The starting design is a 119-residue nanobody lying against a mostly helical face of an acyl carrier protein from Sphingomonadales, touching it with all three CDR loops and part of the framework. Every structure and binding effect described here comes from computation, not experiment.

Target: MTRDIESVVVEAIRKVAKLVDRDTALTRDTALIEEQLLDSIELLQLVMELEKAYGIEIPLEELAPENFADIGALARLVCRHLGGRAPER

Starting nanobody: QVQLVESGGGLVQAGGSLRLSCAASGSTASFDLMGWYRQAPGKQRELVAAISRGGGTAYADSVKGRFTISRDNAKNTVYLQMNSLKPGDTAVYYCNLANISAFPLESYWGQGTQVTVSS

Modelled complex:
Amino acid sequence: MTRDIESVVVEAIRKVAKLVDRDTALTRDTALIEEQLLDSIELLQLVMELEKAYGIEIPLEELAPENFADIGALARLVCRHLGGRAPER
Amino acid sequence: QVQLVESGGGLVQAGGSLRLSCAASGSTASFDLMGWYRQAPGKQRELVAAISRGGGTAYADSVKGRFTISRDNAKNTVYLQMNSLKPGDTAVYYCNLANISAFPLESYWGQGTQVTVSS
């Protein structure tokens, strides 16, 4: 069964983020940087988890705050590297 | 304004060790990550290891347990200790200093140092 990219992003966040527990609500609009859910190393680890999950390489230039603004932004980043379309909104 | 100088690369037999150094000059107070990337011929540059200002680390799966990143803040120097080297570690290794919280992204690269691991 194909899982959507946002669900894979949420799973990866829960794996790497020390401040995120099972009770932390994570949705498309959850602000990753503004709410300080991830520090800089955790953001890098998150990208590495997504590269492994999808067998993709995310260029260093994509490690920028706009791509981590929220879960939706990160999902669109992953989608661009798969050749697929970003979810609308 | 920031300059990065790598050293410590070279030719080594499989199973051997190397220690890479990267000395940063200029103002580094605003940067939150120092790291090492590598690029083998015909491949994209990939992360090897990174260390934050606070000492947190991240490693590529392929190097975990063999490589150790460390930082000497007094010397503005980051180190990569590479043990149990394999031919697959052959690449140009680049030091990077980045502020991934900045708009726009701020990052600086060294010129790279060749690491060649022979069997």

Numbering runs sequentially along each chain, not by an antibody scheme. The binder's Leu33 (CDR1), Ser52 and Ala58 (both CDR2) surround target Ile41. In CDR3, Ile100 meets target Ser40 and Leu43, and Phe103 rests on target Pro65. From the framework, Leu47 covers target Leu44 and Met48, Tyr37 and Trp109 touch target Leu60, and Asp61 forms a salt bridge with target Lys52.

Round 1 tries S52F in CDR2, and the model finds the variant less likely to bind. The serine sits against target Ile41, where a phenyl ring may lack room, but the variant cannot be placed reliably enough to tell.

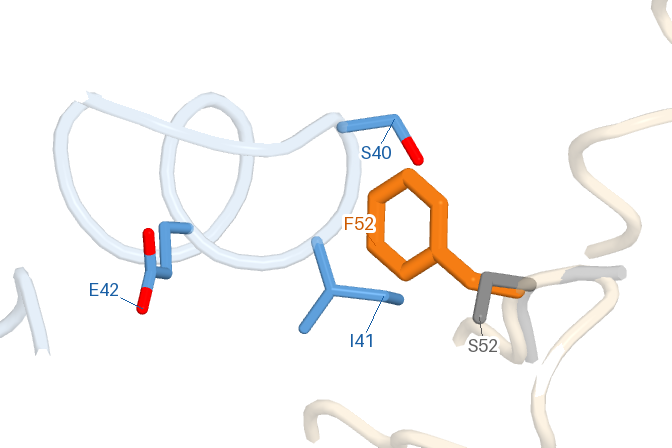
S52F, overlaid on the earlier pose near target Ser40, Ile41 and Glu42, with the old side chain gray, the new one orange and target residues blue. In every panel, a dashed line is a polar contact in that particular model; the text goes by what most predictions agree on, which may be fewer bonds.

Round 2 pairs L33Y in CDR1 with N96D in CDR3. Predicted binding becomes less likely. Binder Leu33 lies on target Ser40 and Ile41, while Asn96 only grazes target Leu60. Added bulk or charge could be responsible, but the new pose is uncertain.

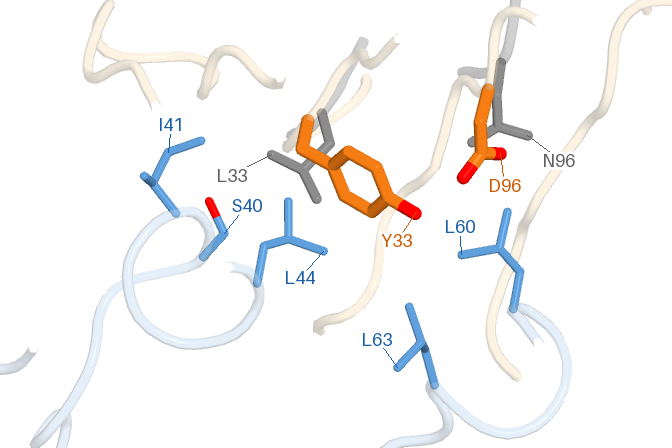
L33Y and N96D, with target Ser40, Ile41, Leu44, Leu60 and Leu63.

In round 3, L33S with I51W in CDR2 also lowers the modelled chance of binding. Serine removes much of a side chain that covers target Ile41, and tryptophan enlarges one that hardly reaches it. Without a dependable pose, neither can be singled out, and the starting design stands.

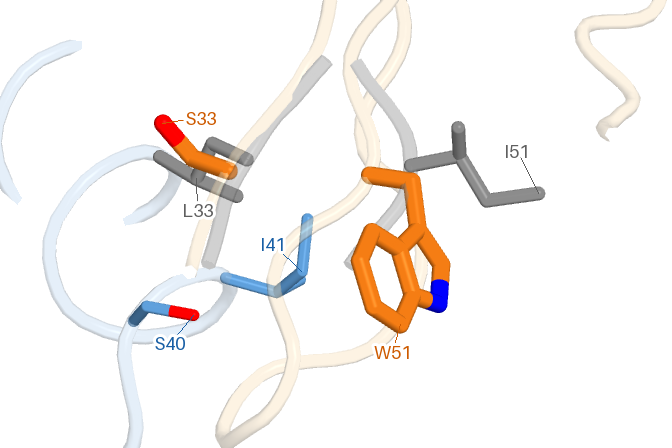
L33S and I51W, overlaid on the earlier pose beside target Ser40 and Ile41.

Round 4 brings G56D in CDR2 and S107Y in CDR3. By the model, this design is more likely to bind, and both swaps are kept. Tyr107 reaches target Leu60, where serine had no lasting contact. Asp56 settles against target Ile41, though near the like charge of target Asp39. Target Leu44 also trades binder Leu47 for Leu33. The extra packing plausibly outweighs the repulsion, but the credit cannot be divided.

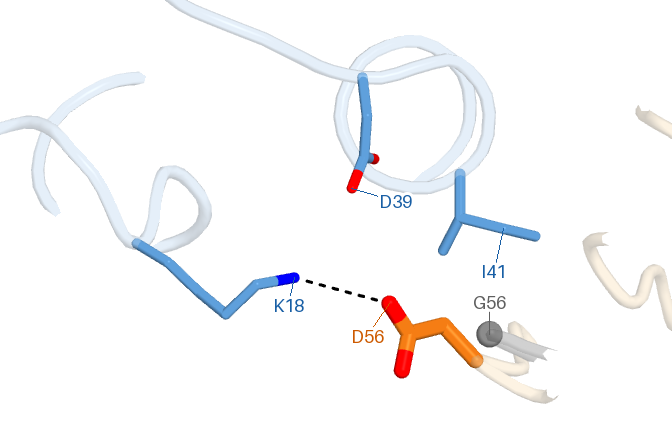
G56D, with target Lys18, Asp39 and Ile41.

Round 5 combines D56H and I100T, which leave the nanobody less likely to bind in the model than the best design so far. His56 still touches target Ile41 and relieves the repulsion, while Thr100 keeps target Ser40 but loses Leu43. That hydrophobic contact may be worth more than the relief.

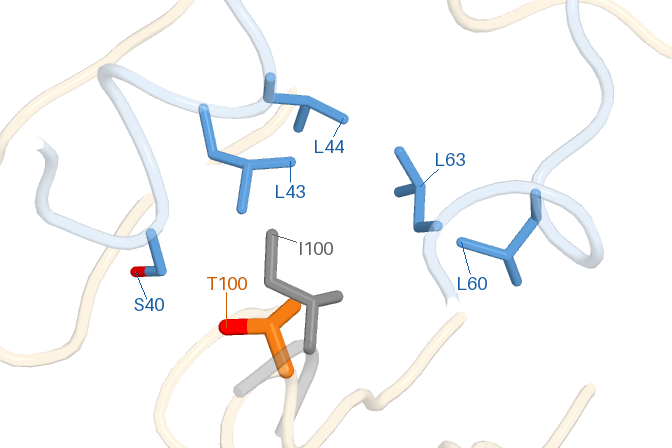
I100T, with target Ser40, Leu43 and Leu44.

Round 6 makes the CDR3 swap L105F, which raises the predicted likelihood of binding and is carried forward. Leucine touched target Glu61 and Leu63; the ring reaches target Ile33, Leu63, Ala64, Pro65 and Phe68, a nonpolar patch that should suit an aromatic group. Binder Ile100 also gains target Leu44 and a backbone hydrogen bond to target Ser40.

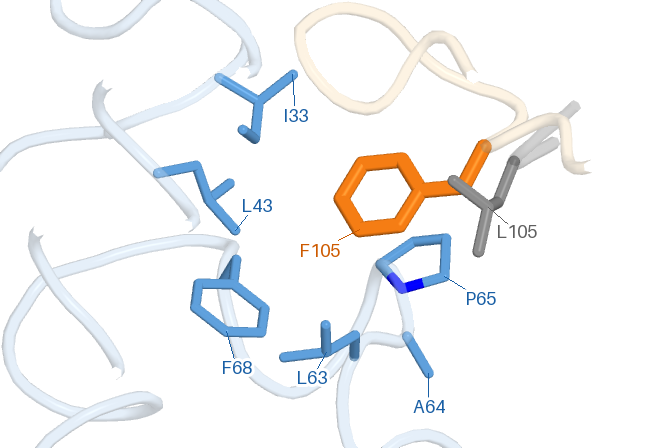
L105F, with the old binder overlaid on the new pose among target Ile33, Leu43, Leu63, Ala64, Pro65 and Phe68.

With Y59F in CDR2, round 7 leaves the modelled chance of binding about the same, so tyrosine stays. Either ring only brushes target Met48, suggesting that the hydroxyl matters little.

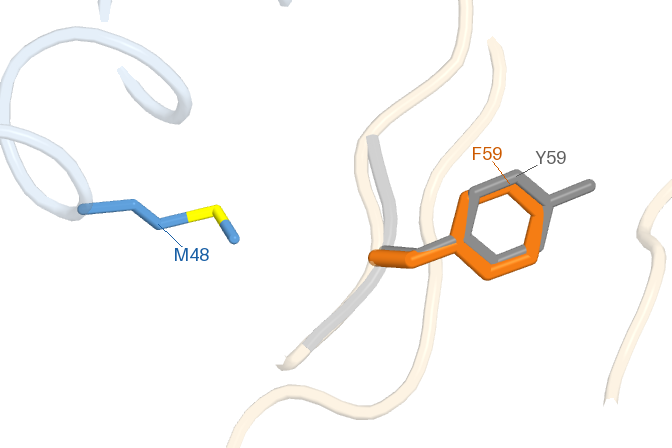
Y59F beside target Met48.

Round 8 tries D56I with I100Y, and the model rates binding far less likely. In the best design so far, Asp56 now forms a salt bridge with target Lys18, which isoleucine exchanges for contact with target Ile41. Tyr100 holds on to target Ser40 but leaves Leu43 and Leu44 for Leu63. Binder Thr57 and Tyr107 lose hydrogen bonds too, so the cost may have several sources.

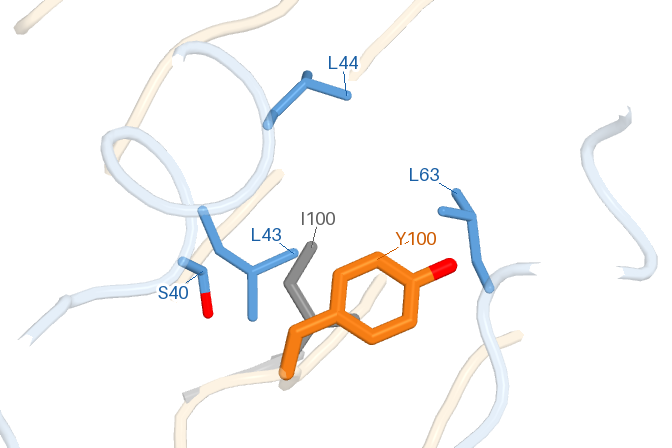
I100Y, with target Ser40, Leu43, Leu44 and Leu63.

In round 9, S101N in CDR3 gives a design predicted to be less likely to bind. Ser101 sits against target Asp39 and makes a backbone hydrogen bond to target Ser40; asparagine merely skims both. Neighbouring Ile100 loses its own backbone bond, so the loop probably seats less well.

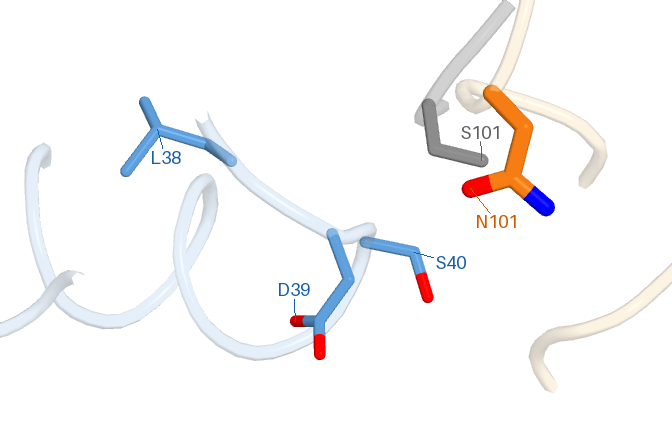
S101N, with target Leu38, Asp39 and Ser40.

Round 10 introduces D32E in CDR1 and A50F in CDR2. The computed likelihood of binding falls steeply. Asp32 hydrogen-bonds to target Ser40, backbone included, whereas the longer glutamate scarcely touches it. Phe50 does make firmer contact with target Leu44. The lost bonds are a plausible cause, though the ring's bulk could contribute.

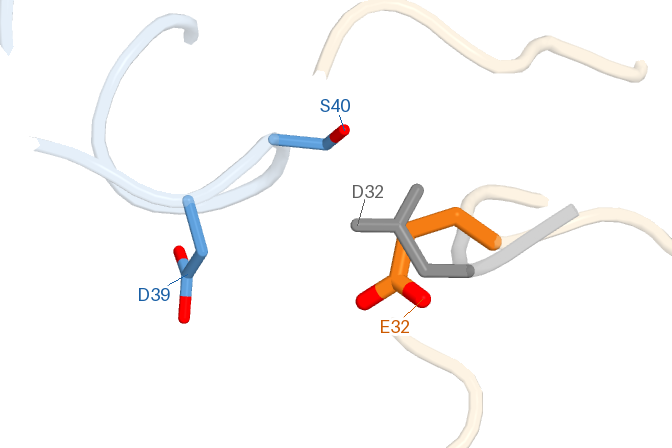
D32E, with target Asp39 and Ser40.

Round 11 tests S101L, which the model judges more likely to bind, and it joins the best design so far. Leucine gives up serine's backbone hydrogen bond but lies against target Ile33, Asp39, Ser40 and Leu43. Since the similarly sized asparagine did worse, nonpolar character seems to be what helps. Elsewhere, binder Gln44 gains target Glu57 and Tyr107 gains target Leu60 and Glu61, while the Asp56 salt bridge goes.

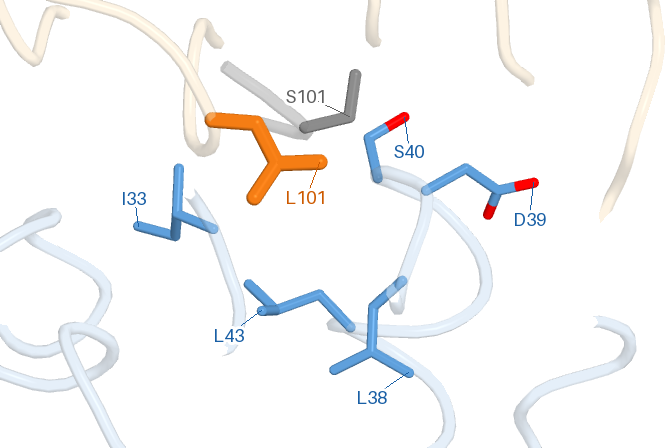
S101L, with target Ile33, Leu38, Asp39, Ser40 and Leu43.

Y59L and I100M, in round 12, make binding less likely by the model. Position 59 still only grazes target Met48, and Met100 retains isoleucine's partners while adding a backbone hydrogen bond to target Ser40. These contacts do not explain the drop, although binder Leu101 does slip off target Ser40, and Tyr107 off target Leu60.

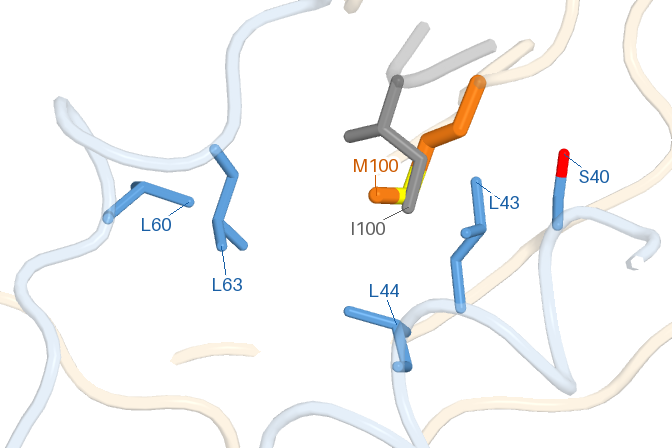
I100M, with target Ser40, Leu43 and Leu44.

Round 13 couples I100V with P104S in CDR3, and predicted binding becomes much less likely. Valine touches target Ser40 but no longer reaches Leu43 or Leu44. Neither residue at binder position 104 has a steady target contact, though removing proline could loosen the loop.

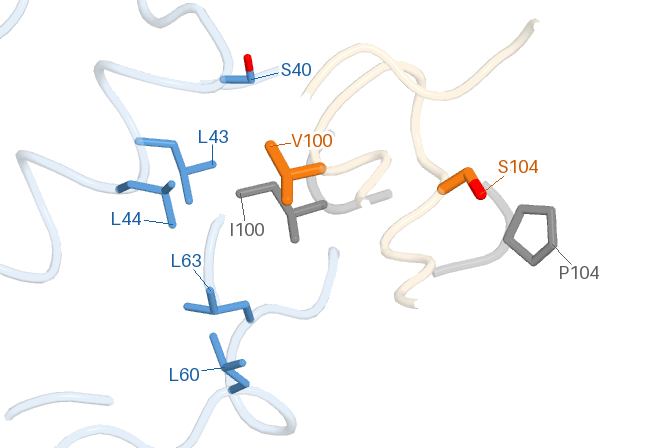
I100V and P104S, with target Ser40, Leu43 and Leu44.

Round 14 takes I100V alone, and it too is far less likely to bind in the model. Target Leu43 and Leu44 are again out of reach, so a large loss does not require the proline swap. Isoleucine's one extra carbon appears to matter for reaching those leucines.

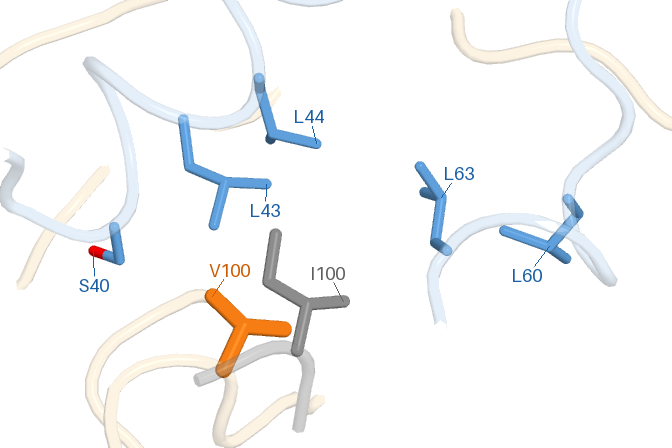
I100V, with target Ser40, Leu43, Leu44, Leu60 and Leu63.

In round 15, M34E in CDR1 accompanies I100V, and the modelled chance of binding drops sharply. Val100 again keeps only target Ser40. Binder position 34 has no stable target contact before or after, and this pairing cannot reveal its share.

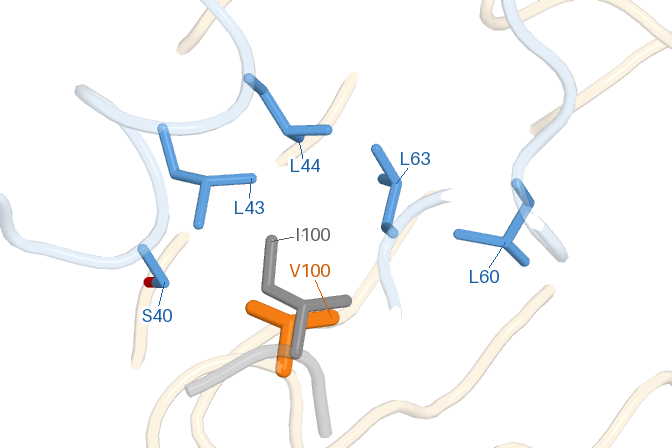
I100V, shown with target Ser40, Leu43 and Leu44.

Round 16 makes the CDR2 swap A58T, which the model finds less likely to bind. Alanine here touches only target Ile41, while threonine adds target Leu44, Gln45 and Met48. However, binder Gln44, Leu101 and Tyr107 lose target Glu57, Ile33 and Leu60 respectively. The larger side chain may nudge the whole nanobody out of position.

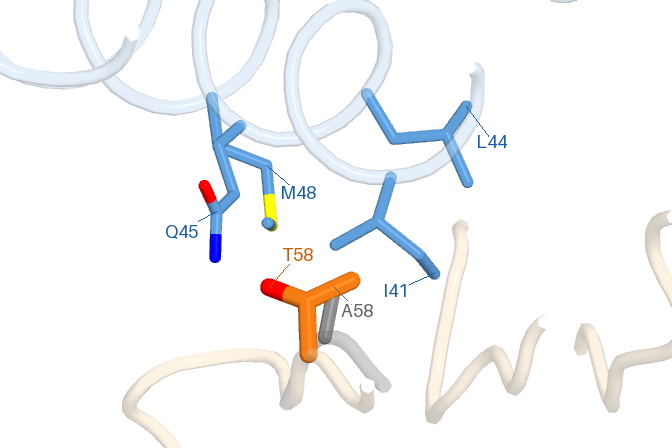
A58T, with target Ile41, Leu44, Gln45 and Met48.

Round 17 tries M34E alone. Binding is far less likely, by the model. Neither side chain steadily touches the target, yet binder Ile100, Phe103 and Tyr107 lose target Leu44, Pro65 and Leu60 respectively. This methionine usually points into a nanobody's core, so a buried charge may disturb the support for the loops.

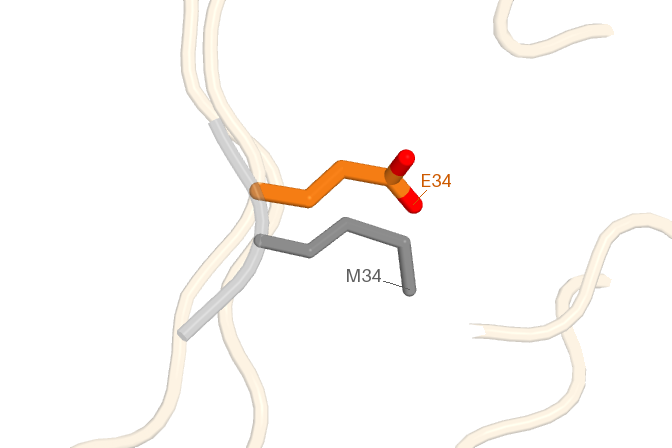
M34E, with no target residue close enough to be drawn.

The best design overall is the one from round 11, carrying G56D, S101L, L105F and S107Y. The model makes it far more likely to bind than the start, with moderate confidence in the predicted interface.

Final nanobody: QVQLVESGGGLVQAGGSLRLSCAASGSTASFDLMGWYRQAPGKQRELVAAISRGGDTAYADSVKGRFTISRDNAKNTVYLQMNSLKPGDTAVYYCNLANILAFPFEYYWGQGTQVTVSS

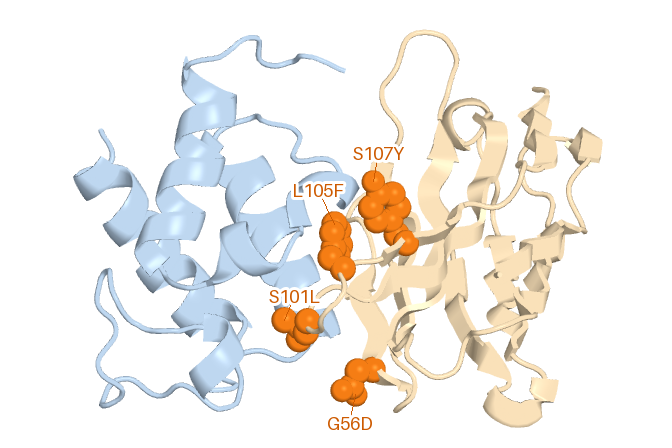
The whole final complex, with the target pale blue, the binder pale orange and the side chains changed from the start as orange spheres.

Against this target, the predictions favor a hydrophobic CDR3 of closely matched shape. That means isoleucine at binder position 100 for target Leu43 and Leu44, leucine at 101 for target Ile33 and Leu43, and phenylalanine at 105 for target Leu63 to Pro65. Binder Tyr107 on target Leu60 and binder Asp56 on target Ile41 are supported only as a pair. Around these, the best design keeps its Leu33 over target Ile41, Asp32 hydrogen-bonded to target Ser40, and Asp61 paired with target Lys52.

The predictions argue against shortening binder Ile100, putting asparagine at 101, enlarging Ser52 or Ala58, or placing a negative charge at 34. Extra contacts at one position are no guarantee of better predicted binding, particularly when CDR3 loses some of its own in exchange.